The target was the Antitoxin Xre/MbcA/ParS-like toxin-binding domain-containing protein from Dietzia.

Target sequence: MQVPVMCSVEAAEALARRGVLSESTAADALRTFARDGRLIALRGDRRWVYPRFQLDHFDPRDPGNIICAINRVLDAGRHPDAATAWWTLPSVALPGQRPPVDLLGEDHDALRQLASEYASGADR

Starting nanobody (VHH), numbered sequentially along the chain: QLQLVESGGGLVQAGGSLRLSCTASGSTNVMGWFRQGPGKEREFVAYITVSEGRTYYADSVKGRFTISRDNAKNTLYLQMNSLKSEDTAVYYCAAFYISGGTLYAVWGKGTRVTVSS

Computed backbone of the complex, before any changes:
């Protein structure tokens, strides 16, 4: 499986085009979302990168936003690598062992249930 | 392209121990183990984050299995103690790494562990 990533500038532009983020504060906002666990940020080669799959669905203005909700349950602020693994590795709980990322835009209730089960097993 | 090679599988009596290894051909961000038992779907066993050394275990193996990594050798280990018949499975190494603006997820071919009573 291959997962495209974006640098901070690309991620900010993608969110601004969707109208969910102001361009004038974008870089600081992305760092804040990453620190508080709403958005996965990974340390790439000398820069932060953001897995693209979250950016099409991310809306920090919506309290029930699926990306914000799942990433906080995964504790993505402290464990961004583990949260990425959860989204993108095959899940034994899904038909055909699909990765959870495949349920974005299809079955958000299933995503919430899967994340809750994962969090119940996670130790820190 | 990153390659993962597992080893260390075999036949062991219940209550025994076994250590699995997985060598990666390059740098990784997360490495872990999954397993697939007879008549079962593949299930998560454990993972470790490379930079932080954070670990997470499935409840069924917690306290019996220890995941660790030798960074110098790019080698992942799974120490399996107090083995039970329900631990019989093919064990798969998995890894994530970032290259050229893409995050890759890769799997090894697996190594078989059989626990006899």
């Amino acid at each position: 499986m291959q997962v495209p990533v974006m640098c901070s500038v690309e991620a900010a532009e993608a969110l601004a085009r969707r109208g969910v983020l102001s361009e004038s504060t974008a870089a600081d906002a992305l760092r804040t979302f990453a620190r508080d666990g709403r958005l996965i940020a990974l340390r790439g080669d000398r820069r932060w990168v953001y897995p693209r799959f979250q950016l099409d669905h991310f809306d920090p203005r919506d309290p029930g936003n699926i990306i914000c909700a799942i990433n906080r349950v995964l504790d993505a602020g402290r464990h961004p690598d583990a949260a990425t693994a959860w989204w993108t590795l095959p899940s034994v709980a899904l038909p055909g062992q699909r990765p959870p990322v495949d349920l974005l835009g299809e079955d958000h209730d299933a995503l919430r249930q899967l994340a809750s089960e994962y969090a119940s097993g996670a130790d820190r | 392209q990153l390659q993962l090679v597992e080893s260390g599988g075999g036949l062991v009596q219940a209550g025994g121990s076994l250590r699995l290894s997985c060598t990666a051909s390059g740098s990784t961000n997360v490495m872990g183990w999954f397993r697939q038992g007879p008549g079962k779907e593949r299930e998560f066993v454990a993972y470790i984050t490379v930079s932080e050394g954070r670990t997470y275990y499935a409840d069924s193996v917690k306290g019996r299995f220890t995941i660790s990594r030798d960074n110098a050798k790019n080698t992942l280990y799974l120490q399996m103690n107090s083995l039970k018949s329900e631990d019989t499975a093919v064990y798969y190494c998995a890894a994530f790494y970032i290259s050229g603006g893409t995050l890759y997820a890769v799997w090894g071919k697996g190594t078989r562990v059989t626990v006899s009573s």

All structures and outcomes reported here are computed predictions, with no binding measurements behind them.

## Variant 1: N29Y and G101I

The double mutation N29Y and G101I ranked lower than the starting design, which remained the parent. Binder N29 had only grazed target D81, while binder G101 had formed a main-chain hydrogen bond with target V5. The variant could not be placed reliably on the target. A branched side chain may have strained the backbone at 101, but its effect could not be separated from that of the tyrosine.

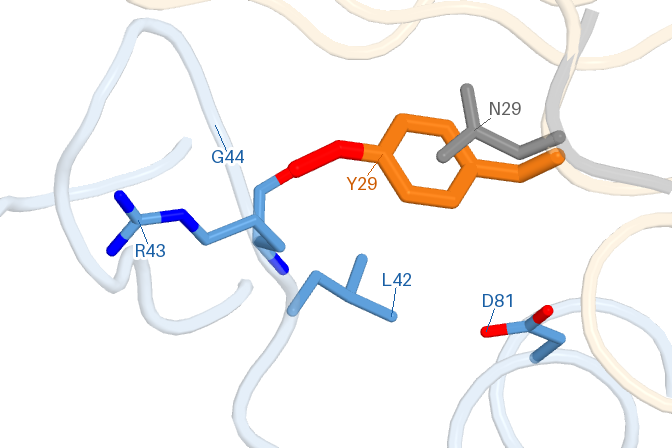
N29Y is shown with the old side chain in gray, the new one in orange, and target L42, R43, G44 and D81 in blue. These views use one predicted model apiece and draw its polar contacts as dashes; some don't hold up in repeat predictions, and the text doesn't count them.

## Variant 2: F96L

F96L was predicted to be strongly advantageous, and this variant became the parent. The phenylalanine had rested against target T84, A85, T88 and L89, at the end of a helix. Leucine kept all of these contacts except T88. The gain therefore seemed to reflect fit, with a smaller, more flexible hydrophobic side chain settling against the helix more easily than a rigid ring.

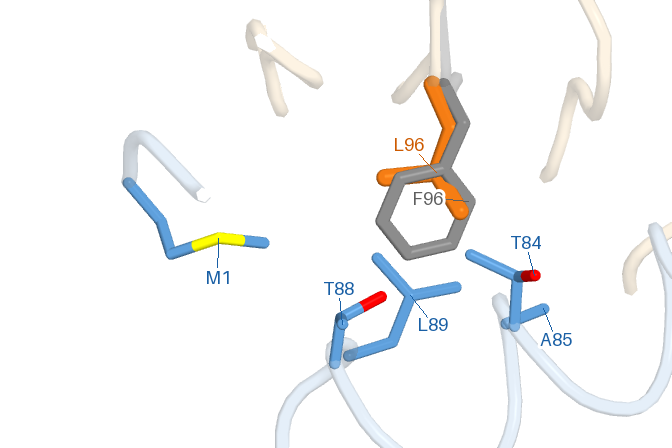
F96L is shown with target M1, T84, A85, T88 and L89.

## Variant 3: Y56I

Y56I was predicted to be tolerated but offered no advantage, so it was not retained. In the parent, binder Y56 contacted target A82, Y118 and A122 and hydrogen-bonded to Y118. Isoleucine kept only the packing against Y118, while binder Y47 gained a hydrogen bond to the backbone of target A82, which may have offset the losses.

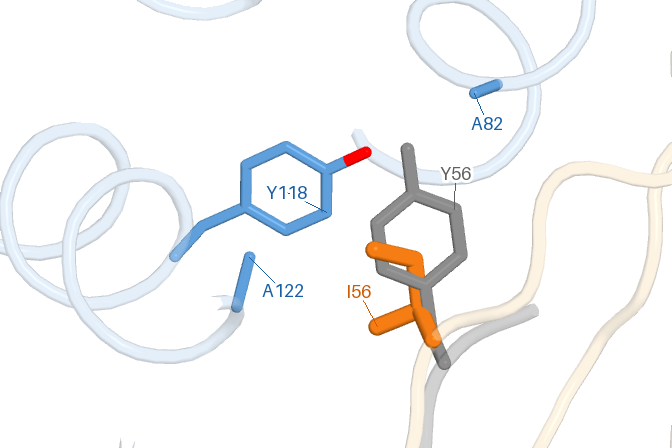
Y56I is shown beside target A82, Y118 and A122.

## Variant 4: L96D

With L96D, the design ranked far lower than the parent. The leucine had covered target T84, A85 and L89, whereas the aspartate variant yielded no dependable model of the complex. Burying a carboxylate against this largely nonpolar patch would probably cost its hydration without supplying a compensating charge.

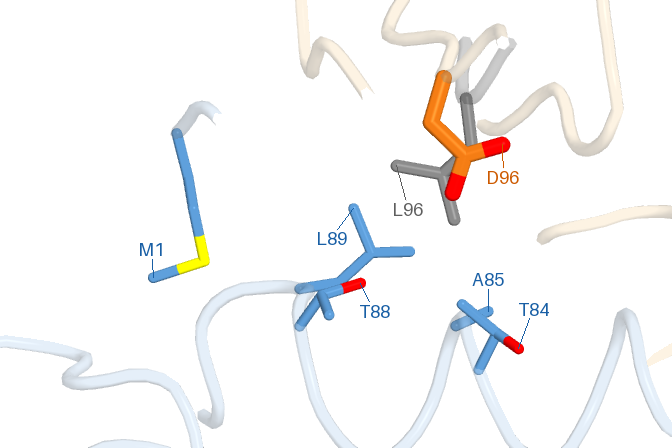
L96D is shown with target T84, A85, T88 and L89.

## Variant 5: L96V and Y104S

Together, L96V and Y104S were expected to hurt binding, and neither was kept. Valine still reached target L89 but lost T84 and A85. Binder Y104 had lain against target Q2, whereas serine made only glancing contact with M1 and Q2. Both mutations shortened a side chain and reduced packing, so either could have contributed.

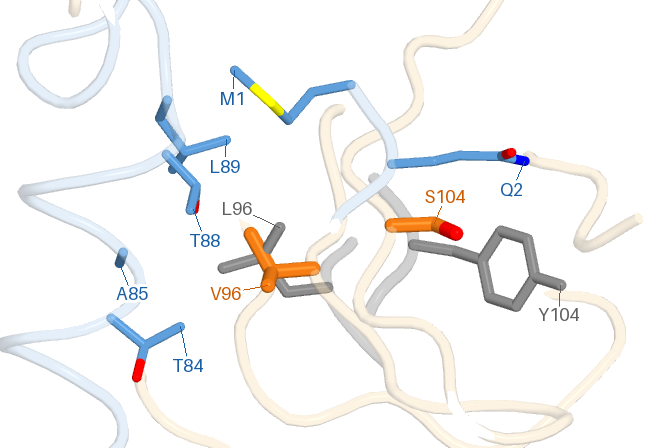
L96V and Y104S are shown with target M1, Q2, T84, A85 and L89.

## Variant 6: L96P

L96P was predicted to be severely damaging and was discarded. No reliable binding arrangement emerged to compare with the leucine's contacts at target T84, A85 and L89. Proline has little reach, lacks a backbone NH and restricts the main chain, so it may have both removed packing and distorted the base of the binder's CDR3 loop.

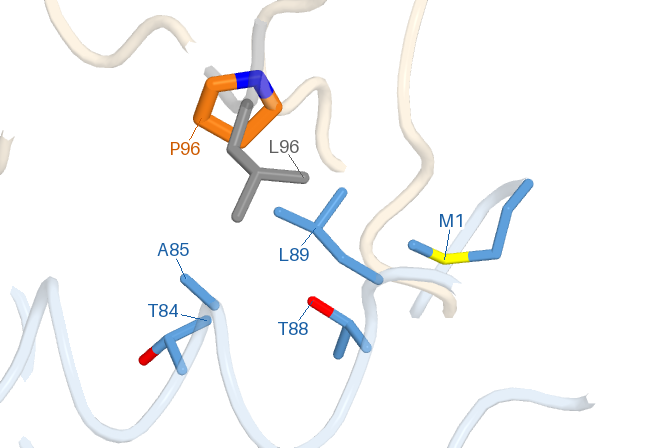
L96P, laid onto the parent's pose, is shown with target T84, A85, T88 and L89.

## Variant 7: N29R and L96Y

The variant combining N29R with L96Y ranked lower, leaving the parent unchanged. Arginine replaced the asparagine's hydrogen bond to target D81 with packing and a salt bridge, and also bonded to the backbone of target R43. Tyrosine retained target A85 and L89, lost T84 and hydrogen-bonded to T88.

Elsewhere, new hydrogen bonds reached target Q97 and D123, but binder V30 lost target A85 and binder S51 lost its bond to target D81. Binder E52 also came close to the like-charged D81. These costs, or the return of a ring at 96, may have outweighed the added polar contacts.

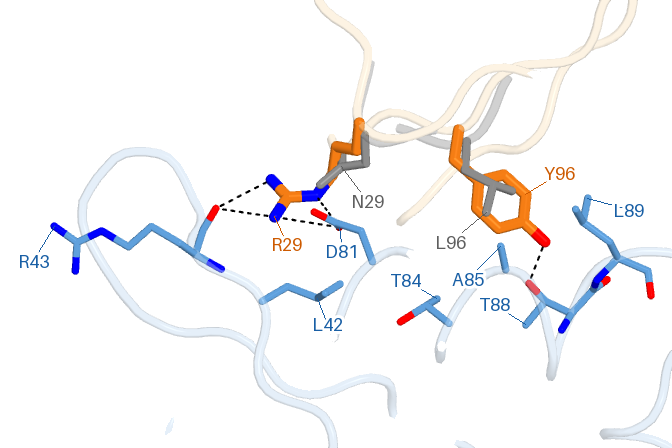
L96Y and N29R are shown with target R43, D81, A85, T88 and L89.

## Variant 8: Y104N

Y104N ranked about level with the parent and was not carried forward. Asparagine exchanged the ring's packing against target Q2 for a hydrogen bond to the same residue, and binder T102 moved its contact from target Q2 to V3. An aromatic ring thus appeared dispensable at 104, at least when another interaction with Q2 took its place.

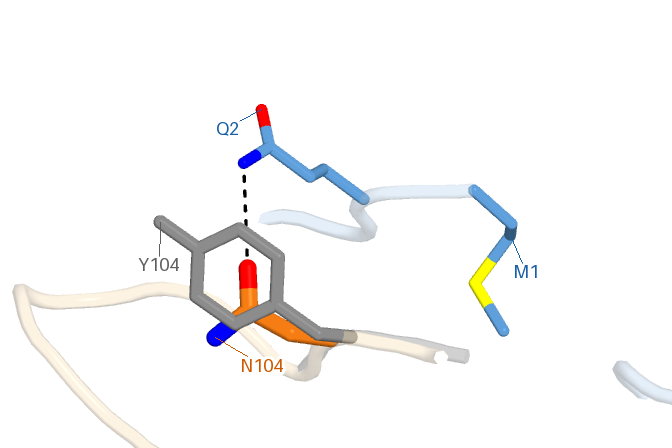
Y104N is shown next to target M1 and Q2.

## Variant 9: R54M and I98P

Pairing R54M with I98P was predicted to be damaging, and the parent stood. Methionine stayed against target H79 and added contact with A82, but gave up the arginine's hydrogen bond to H79. Proline kept the isoleucine's contact with target V49 and lost L42. The missing bond, the reduced hydrophobic cover and a constrained loop were all plausible causes.

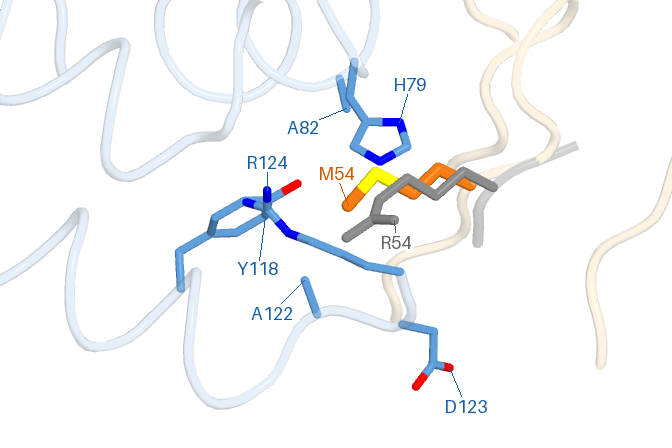
R54M is shown with target H79, A82, Y118 and A122.

## Variant 10: V30K

V30K ranked far lower and was not adopted. Valine had sat against target D81 and A85, while lysine formed a salt bridge with D81 and a hydrogen bond to the backbone of target R43. The binder shifted, gaining contacts with target A85 and S91 through F34 and E41. It also lost the links from its N29, F34 and R42 to target D81, P90 and Q97, respectively. The new charge pair apparently could not repay the loss of close packing and the change in pose.

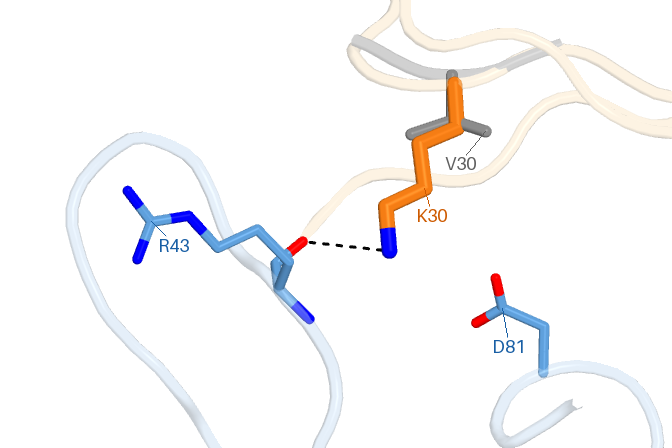
V30K is shown with target R43 and D81, with the old binder laid onto the new pose.

## Variant 11: V30L

V30L was expected to hurt binding greatly, so valine stayed. Leucine preserved the valine's contact with target A85 but not the one with D81. That loss alone did not readily explain so large a drop. Taken with V30K, it suggested a site suited to a compact side chain and intolerant of longer ones, charged or not.

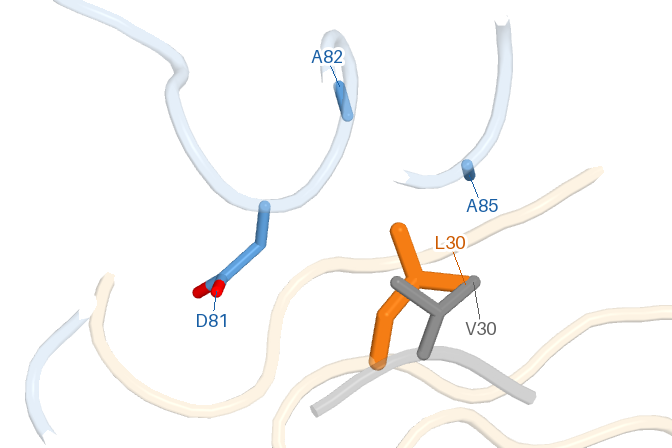
V30L is shown beside target D81, A82 and A85.

## Variant 12: L103E

The L103E variant ranked far below the parent and was set aside. The main-chain hydrogen bond to target V3 survived, but side-chain packing against V3 and T84 disappeared, and the glutamate lay near the negative charge of target D81. Binder L96 and W107 also lost contact with target T84 and P90, respectively. Charge repulsion probably compounded the loss of hydrophobic contact.

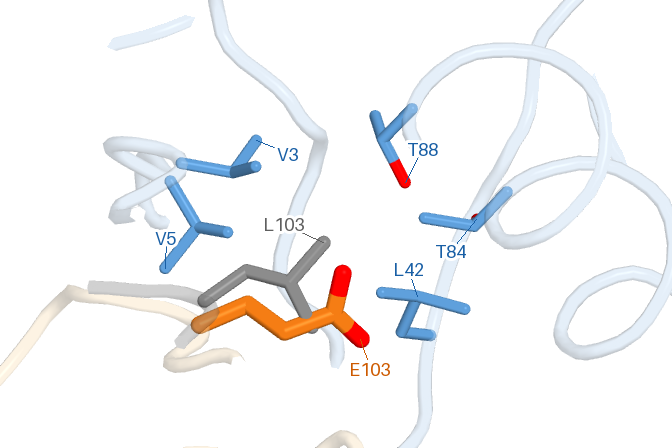
L103E is shown with target V3, V5, L42, T84 and T88.

## Variant 13: T102I

T102I was expected to help binding and was carried forward alongside F96L. Threonine had contacted target Q2, and isoleucine extended this to P4, plausibly because its larger nonpolar surface suited the proline ring. Hydrogen bonds also appeared from binder N29 to the backbone of target R43, and from the backbone of binder G100 to target D45.

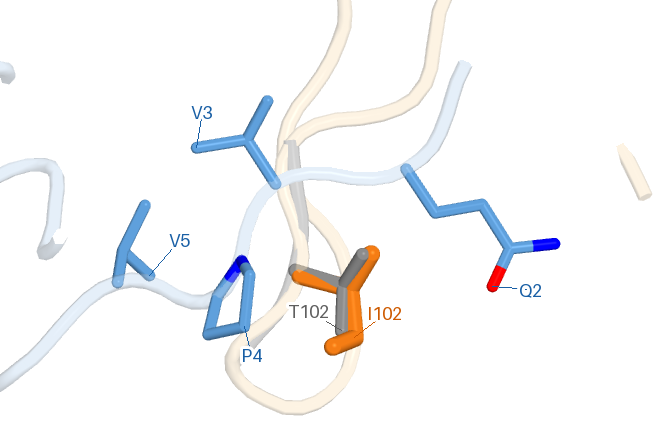
T102I is shown along target Q2, V3, P4 and V5.

## Variant 14: G100T and A105L

Adding G100T and A105L gave a variant that ranked higher and became the parent. Threonine lost the glycine's backbone hydrogen bond to target D45 and only brushed that residue. Leucine kept the alanine's main-chain bond and packing with target M1 and also reached L89, although binder L96 lost target T84. The added hydrophobic contact offered a plausible explanation, but neither mutation was examined alone.

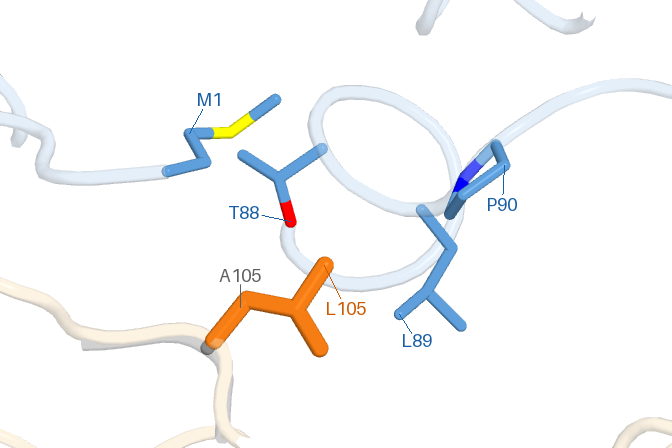
A105L is shown with target M1, T88, L89 and P90.

## Variant 15: L96A and I102M

L96A with I102M was predicted to be highly damaging, and the parent was retained. Alanine made no persistent target contact where leucine had met A85 and L89, and methionine held target P4 but lost Q2. Binder N29 gained packing against target D81, but binder V30, S51 and W107 lost their interactions with target A85, D81 and P90, respectively. A gap at 96 may have loosened the interface, though I102M could have contributed.

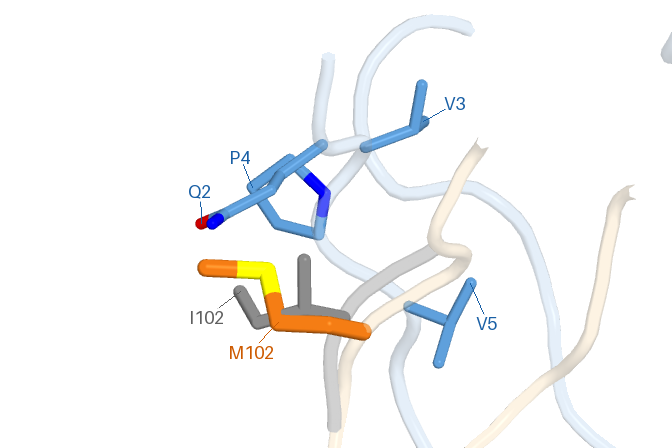
I102M is shown along target Q2, V3, P4 and V5.

## Final design and target preferences

Variant 14 was the best design overall. It carried F96L, G100T, T102I and A105L and ranked far higher than the start, with a confidently predicted interface.

Final sequence: QLQLVESGGGLVQAGGSLRLSCTASGSTNVMGWFRQGPGKEREFVAYITVSEGRTYYADSVKGRFTISRDNAKNTLYLQMNSLKSEDTAVYYCAALYISTGILYLVWGKGTRVTVSS

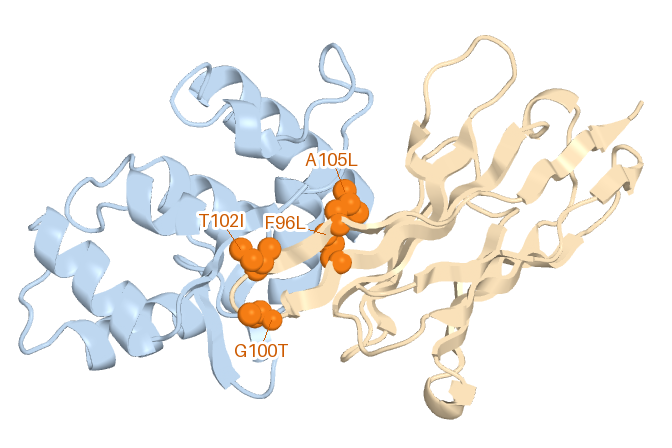
The final complex is shown with the target in pale blue, the binder in pale orange, and the side chains of F96L, G100T, T102I and A105L as orange spheres.

The predictions favored closely fitted aliphatic side chains against the target surface from D81 to L89. Leucine was preferred at binder position 96 and valine at 30, with binder F34 and W107 contacting the adjacent target P90. Binder G101, L103 and L105 paired through their backbones with target V5, V3 and M1. Along this stretch, the favored design placed hydrophobic residues at 98, 102, 103 and 105, while 104 accepted either tyrosine or asparagine.

Around this core, binder N29 and S51 hydrogen-bonded to target D81, binder E52 and R54 to target H79, and binder Y47 to target Y118, although none was mutated alone. Binder position 56 tolerated isoleucine in place of tyrosine.

The predictions argued against aspartate, proline or phenylalanine at binder position 96, longer side chains at 30, and a negative charge at 103. Paired mutations also cast doubt on tyrosine or small residues at 96, proline at 98 and isoleucine at 101. They favored preserving nonpolar fit and backbone pairing over adding a salt bridge to target D81.